Nanobody design against an Actinomycetes (2Fe-2S)-binding protein

The target is a (2Fe-2S)-binding protein from Actinomycetes, or possibly one domain of it: MAHVLRQVTEDLILIAMGGRRVLAQADCPHRGGRLLFSHVNERTLRISCPLHLSSFDIVDGKVASGPACDPLRIHAVLPEEGELP

The starting binder is a nanobody, numbered sequentially along its chain: EVQLQASGGGLVQAGGSLRLSCAASGRTSSIKAMAWFRQAPGKEREFVTAIILSIGFRSYTDSVKGRFTISRDNAKNTVYLEMNSLKPEDTAVYYCATRTSWNRRRITDERAYDYWGQGTQVTVSS

Backbone model:
Amino acid sequence: MAHVLRQVTEDLILIAMGGRRVLAQADCPHRGGRLLFSHVNERTLRISCPLHLSSFDIVDGKVASGPACDPLRIHAVLPEEGELP
Amino acid sequence: EVQLQASGGGLVQAGGSLRLSCAASGRTSSIKAMAWFRQAPGKEREFVTAIILSIGFRSYTDSVKGRFTISRDNAKNTVYLEMNSLKPEDTAVYYCATRTSWNRRRITDERAYDYWGQGTQVTVSS
């Protein structure tokens, strides 16, 4: 199984894992840790911010654990077959 | 707040080409993505293609891959649909649509789009 974290703009990160591709905020909603450097759990579809270890479900953005109170903003769900330049 | 003007439709023989345009006006700085949908007589409206403007991500429905190309004019708030190798089953009213907010809907879902053009008729004769 493979996963991809790709910074696509200053504010946007592409998260691809477990057959899902989402465009999300690039900074953790807790205190702005760079999600590009996150740990991922491909089985639970969770991304963990490296700064304070808040974790988020990538399907709905809900906080799974840690100090964050606000969900991760999921900006768009992308089809598997789309292309970035 | 956003107005869309679709144009460029017409009658063309099978195997021909057309170029559709969708020009946006109003609060165009809020536009995140633009898409084309189409509706053939007696059928549900269906996704054709979309582009996410900030990152250039493009997606196409399977039946048009290799034949249709979405592009944008960076200096204008206009997207184009280049349609080549047209077939009679491409006959439809083509609608352009914009998405001005981020949300969790798929970019292929018509409900992800909040502003719509009036449509332009494309008719492909056999």
């Amino acid at each position: 199984m493979a996963h991809v974290l790709r910074q696509v703009t200053e504010d946007l990160i592409l998260i691809a894992m477990g057959g899902r591709r989402v465009l999300a905020q690039a900074d953790c909603p807790h205190r702005g840790g760079r999600l590009l450097f996150s740990h991922v759990n491909e089985r639970t579809l969770r991304i963990s911010c490296p700064l304070h270890l808040s974790s988020f479900d990538i399907v709905d953005g809900k906080v799974a654990s840690g100090p964050a109170c606000d969900p991760l903003r999921i900006h768009a769900v992308l089809p598997e077959e789309g292309e970035l330049p | 707040e956003v107005q869309l003007q679709a144009s460029g439709g017409g009658l063309v023989q099978a195997g021909g080409s057309l170029r559709l345009s969708c020009a946006a006006s109003g609060r165009t700085s809020s536009i995140k993505a633009m898409a084309w949908f189409r509706q053939a007589p007696g059928k549900e409206r269906e996704f054709v293609t979309a582009i996410i403007l900030s990152i250039g991500f493009r997606s196409y429905t399977d039946s048009v891959k290799g034949r249709f190309t979405i592009s944008r004019d960076n200096a204008k708030n206009t997207v184009y649909l280049e349609m080549n190798s047209l077939k009679p089953e491409d006959t439809a009213v083509y609608y352009c649509a914009t998405r001005t907010s981020w949300n969790r809907r798929r970019i292929t879902d018509e409900r992800a789009y909040d502003y719509w053009g009036q449509g332009t008729q494309v008719t492909v004769s056999s």

Nothing here rests on measurement, as every structure and effect is a computed prediction.

What happens when the binder takes F57D in CDR2 and W102H in CDR3? The pair is predicted to impair binding. Originally F57 rests against the target's L78, P79 and G82 to L84, while W102 touches target L23 and hydrogen-bonds to target H75. Smaller, more polar residues may cover these surfaces poorly, but the variant has no reliable model to show this.

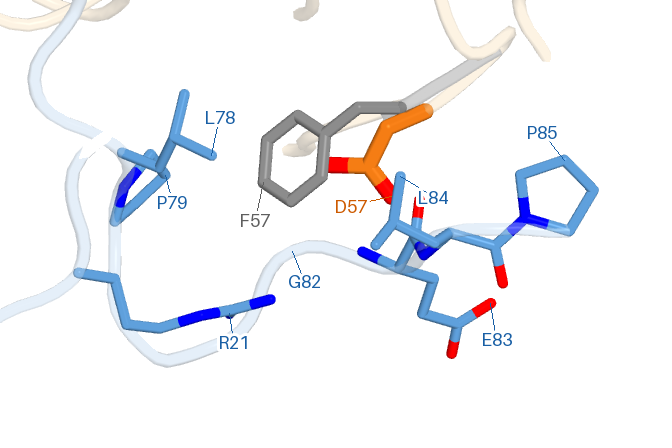
F57D overlaid on the parent's pose near target L78, P79 and L84, with the old side chain gray, the new one orange and target residues blue. Throughout, dashed lines are the polar contacts of just the one model drawn; the text counts only contacts that most of the models share.

How do F57Y and W102F fare? Together they are predicted to be damaging. Both positions stay aromatic, although phenylalanine cannot donate the hydrogen bond that W102 makes to target H75. With the variant's placement uncertain, neither change can be singled out.

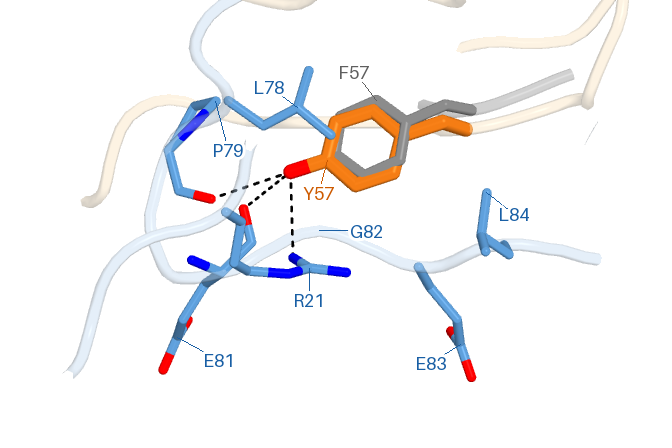
F57Y beside target L78, P79 and E83.

What about I55R with F57L, both in CDR2? This variant is predicted to impair binding and yields no dependable structure. Binder I55 lies against the target's V8, L23 and L84, a nonpolar patch that probably suits a charge badly, and leucine removes the ring at 57.

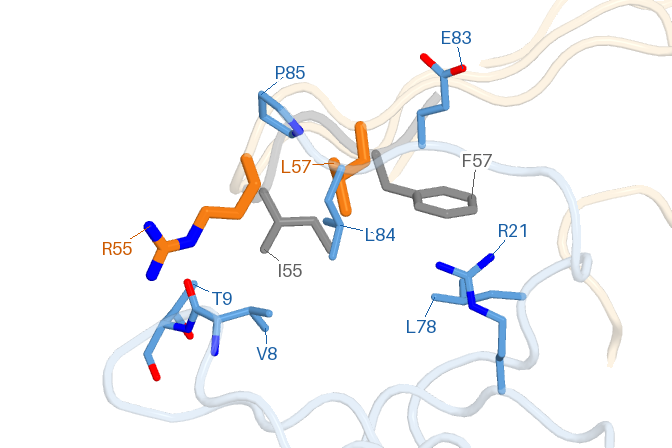
I55R and F57L overlaid on the parent's pose near target V8, L78 and L84.

What follows from G56Q, F57W and I107T? The combination is predicted to be damaging. Binder G56 only grazes target E83 and P85, while I107 in CDR3 bonds backbone to backbone with target V77 and touches target L78 and P79. Crowding in CDR2 or weaker packing at 107 could matter, though the new contacts are unresolved.

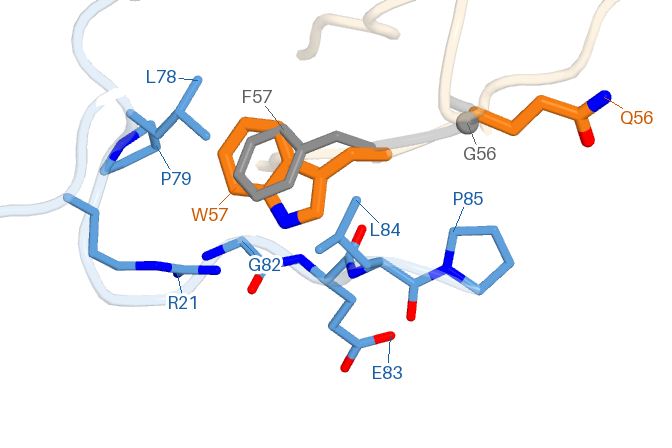
G56Q and F57W overlaid on the parent's pose near target L78, E83 and P85.

What do S54Q in CDR2 and R104P and R106P in CDR3 do? They are predicted to improve binding, and this variant becomes the parent sequence, the basis for further changes. Q54 reaches target T9, which serine hardly met. P104 keeps contact with target I74 but gives up arginine's contacts with target D60, and P106 still lies on target V77. Binder R105 gains a backbone hydrogen bond to that valine. The prolines may steady the loop, but their share cannot be separated from that of Q54.

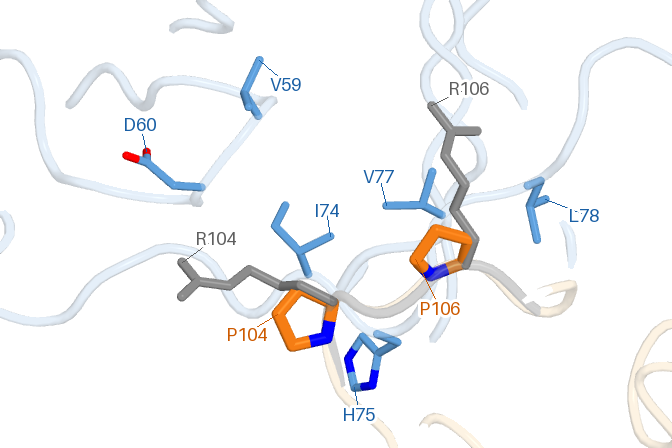
R104P and R106P beside target D60, I74 and V77.

How does the new parent sequence respond to F57H and R58S in CDR2? The pair is predicted to be severely damaging, with no credible arrangement on the target. Histidine is more polar than the phenylalanine that covered target L78 and P79. Binder R58 bonded to target E83 through its backbone, so the old contact does not explain any cost of serine.

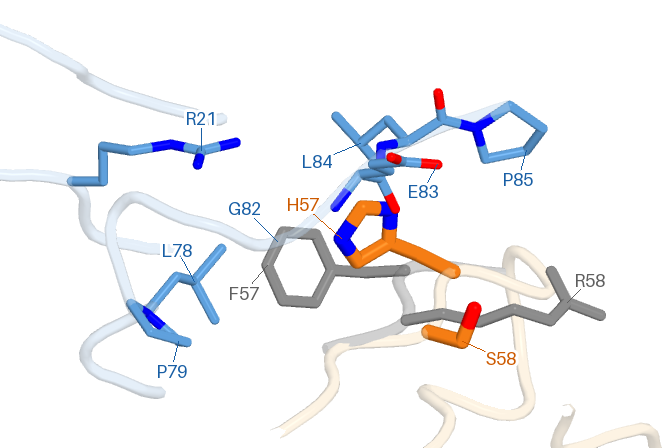
F57H and R58S overlaid on the parent's pose near target L78, P79 and E83.

What is the effect of I55S, R58V and W102M? They are predicted to impair binding greatly. Both I55 and W102 touched target L23, and shrinking them together may leave that area poorly covered. This remains an inference, since the complex cannot be modelled with confidence.

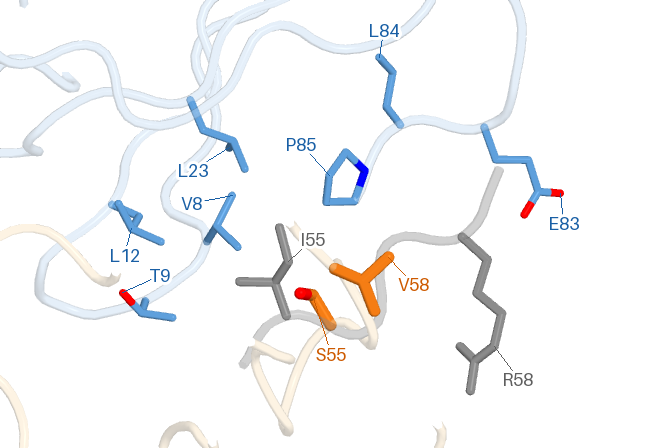
I55S and R58V near target V8, L23 and E83.

How do R99V, N103M and P104F in CDR3 turn out? The set is predicted to be highly damaging. Binder R99 and N103 both hydrogen-bonded to the backbone of target H75, and P104 touched target I74. Valine cannot make arginine's side-chain bond and phenylalanine adds bulk, but no trustworthy structure shows which matters.

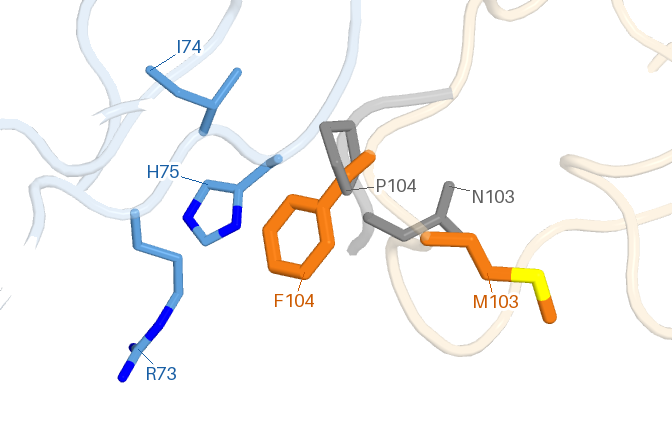
N103M and P104F beside target R73, I74 and H75.

What if F57Y comes with P104V and P106R? This variant is predicted to impair binding severely, and its position on the target is unclear. Removing the prolines that sat on target I74 and V77 may loosen CDR3, although the accompanying tyrosine prevents a clean test.

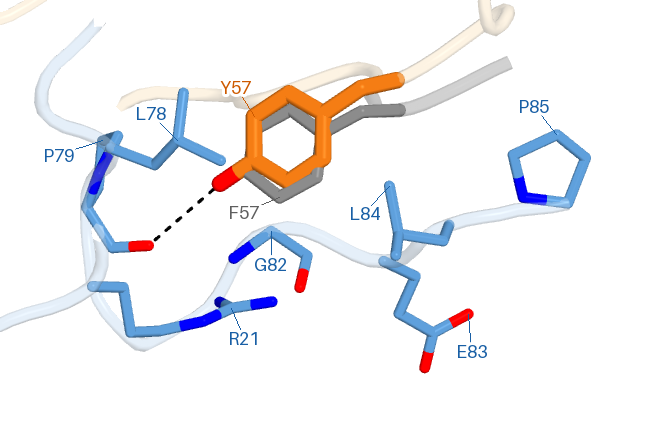
F57Y near target L78, P79 and L84.

And if F57Y is paired with R99K? These changes are predicted to be advantageous and join the parent sequence. Y57 retains packing on target L78 and P79, adds target P85 and hydrogen-bonds to the backbone of target E83. K99 trades arginine's bond to target H75 for packing on target A76. Binder K32 and I52 now touch target H75 and A76 respectively, and Q54 hydrogen-bonds to target T9. Losses include the salt bridge from binder K65 to target E81 and the backbone bond from binder R58 to target E83. The effect of F57Y thus appears to depend on its companions.

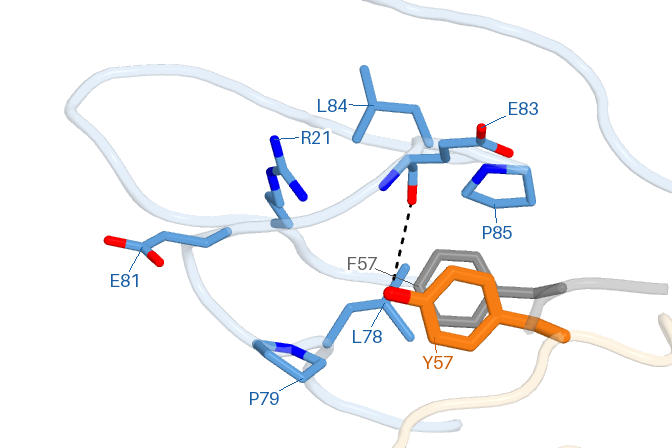
F57Y beside target L78, P79, E83 and P85.

What does P106D do alone? It is predicted to be tolerated, leaving binding about the same, and is not carried forward. Aspartate lies against target V77 as proline did, with some rearrangement of contacts elsewhere. Proline therefore seems dispensable at this position.

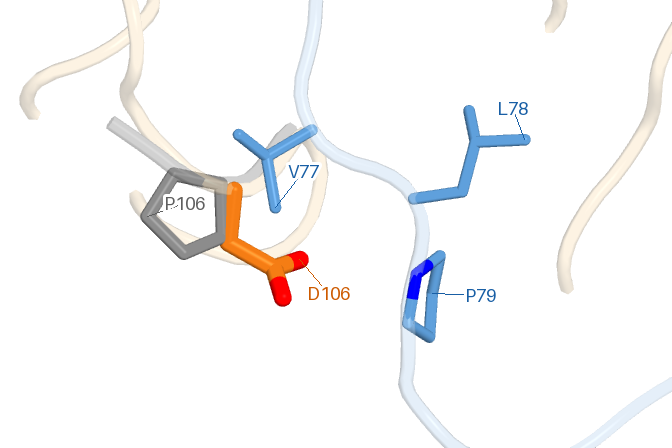
P106D beside target V77, L78 and P79.

What does W102Y do alone? It is predicted to improve binding and enters the parent sequence. Tryptophan at this stage touches target R73, I74 and H75, whereas tyrosine touches only R73 and I74. The smaller ring may fit more comfortably, but the contacts do not account for the gain.

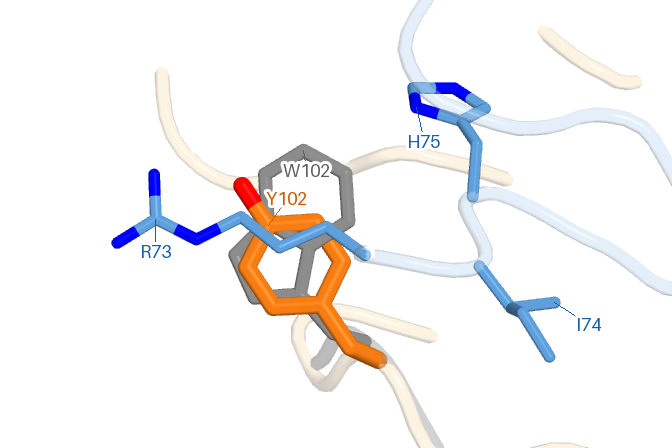
W102Y beside target R73, I74 and H75.

What comes of I55V, P106T and I107E? The trio is predicted to be very damaging, and no convincing complex emerges. Valine shortens the side chain that met target V8, L23 and P85, threonine replaces the proline on target V77, and glutamate brings charge where I107 touched target P79. Since 106 accepted aspartate, the two isoleucine changes are the likelier causes.

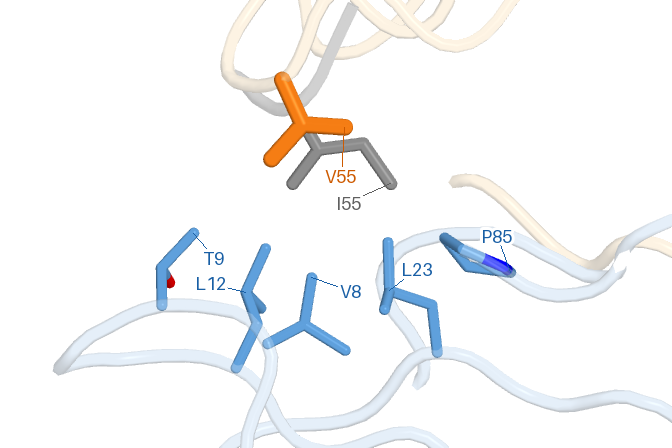
I55V overlaid on the parent's pose near target V8, L23 and P85.

How does Y57R fare by itself? It is predicted to impair binding. Arginine preserves the hydrogen bond to the backbone of target E83, but loses the packing on target L78, P79 and P85 and sits near the positively charged target R21. Binder P104 also loses a backbone bond to target R20. Lost packing and charge repulsion are both plausible causes.

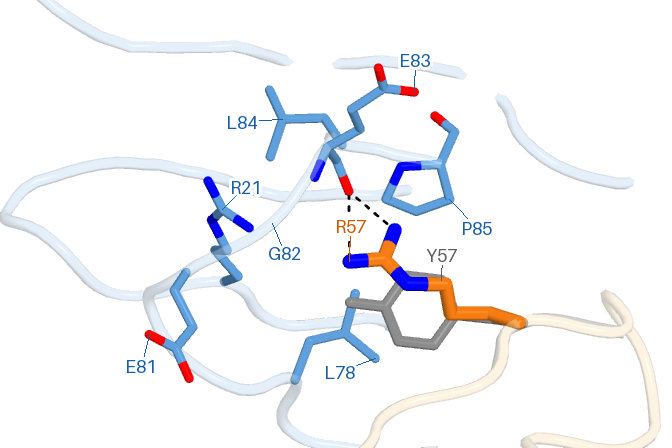
Y57R near target R21, L78, E83 and P85.

What happens with K32M in CDR1 plus Q54Y and Y57I? They are predicted to impair binding greatly. M32 touches target H75 just as lysine did. Y54, however, makes no stable contact, where glutamine bonded to target T9 and touched target L12. I57 still meets target L78 and P85 but lacks tyrosine's hydrogen bond to target E83, and binder I52 and I55 leave target L23. This points toward the CDR2 changes without isolating either.

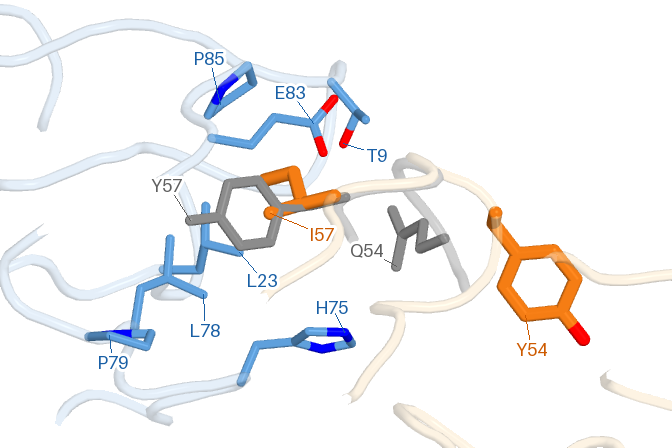
Q54Y and Y57I near target T9, L78 and P85.

What if Q54S, K99R and Y102W restore three starting residues? The reversal is predicted to be strongly damaging, so the parent sequence stands. S54 scarcely reaches target T9 and L12, R99 regains its bond to the backbone of target H75, and W102 lies on target L23 and H75. Meanwhile binder K32 loses target H75, and binder I52 loses target L23 and A76. The larger residues at 99 and 102 may displace these neighbours.

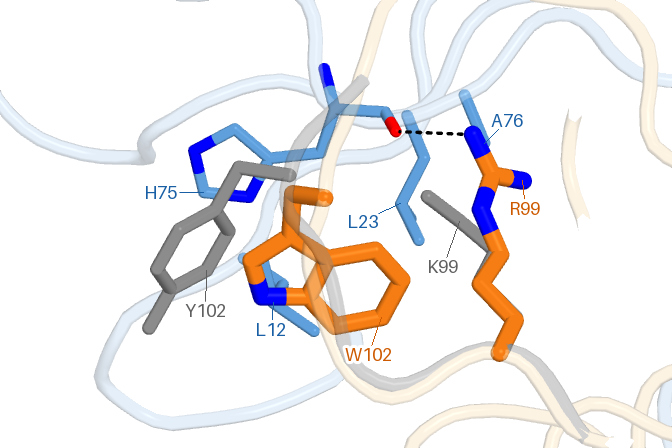
K99R and Y102W near target L23, H75 and A76, with the parent binder overlaid on the variant's pose.

The best design carries S54Q, F57Y, R99K, W102Y, R104P and R106P, and is predicted to bind far better than the starting nanobody, through a confidently modelled interface: EVQLQASGGGLVQAGGSLRLSCAASGRTSSIKAMAWFRQAPGKEREFVTAIILQIGYRSYTDSVKGRFTISRDNAKNTVYLEMNSLKPEDTAVYYCATKTSYNPRPITDERAYDYWGQGTQVTVSS

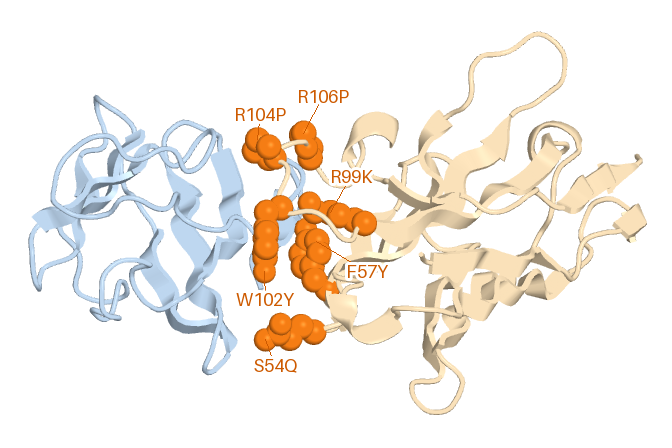
The final complex, with the target pale blue, the binder pale orange and side chains that differ from the start as orange spheres.

The predictions favor a binder that follows the target from R73 to P79 with CDR3 and covers the adjoining nonpolar surface with CDR2. In CDR2 they favor glutamine at 54 to bond with target T9, isoleucine at 55 against target V8, L23 and P85, and tyrosine at 57 to pack on target L78 and P79 while bonding to the backbone of target E83. In CDR3 they favor lysine at 99 on target A76, tyrosine at 102 on target R73 and I74, proline at 104, and isoleucine at 107, whose backbone pairs with target V77. Position 106 accepts proline or aspartate.

The clearest things to avoid are arginine at 57, near target R21, and a return to tryptophan at 102, since each was tested alone against tyrosine. The predictions also discourage shrinking 55 or making 55 or 107 polar or charged, although that evidence comes only from combined changes.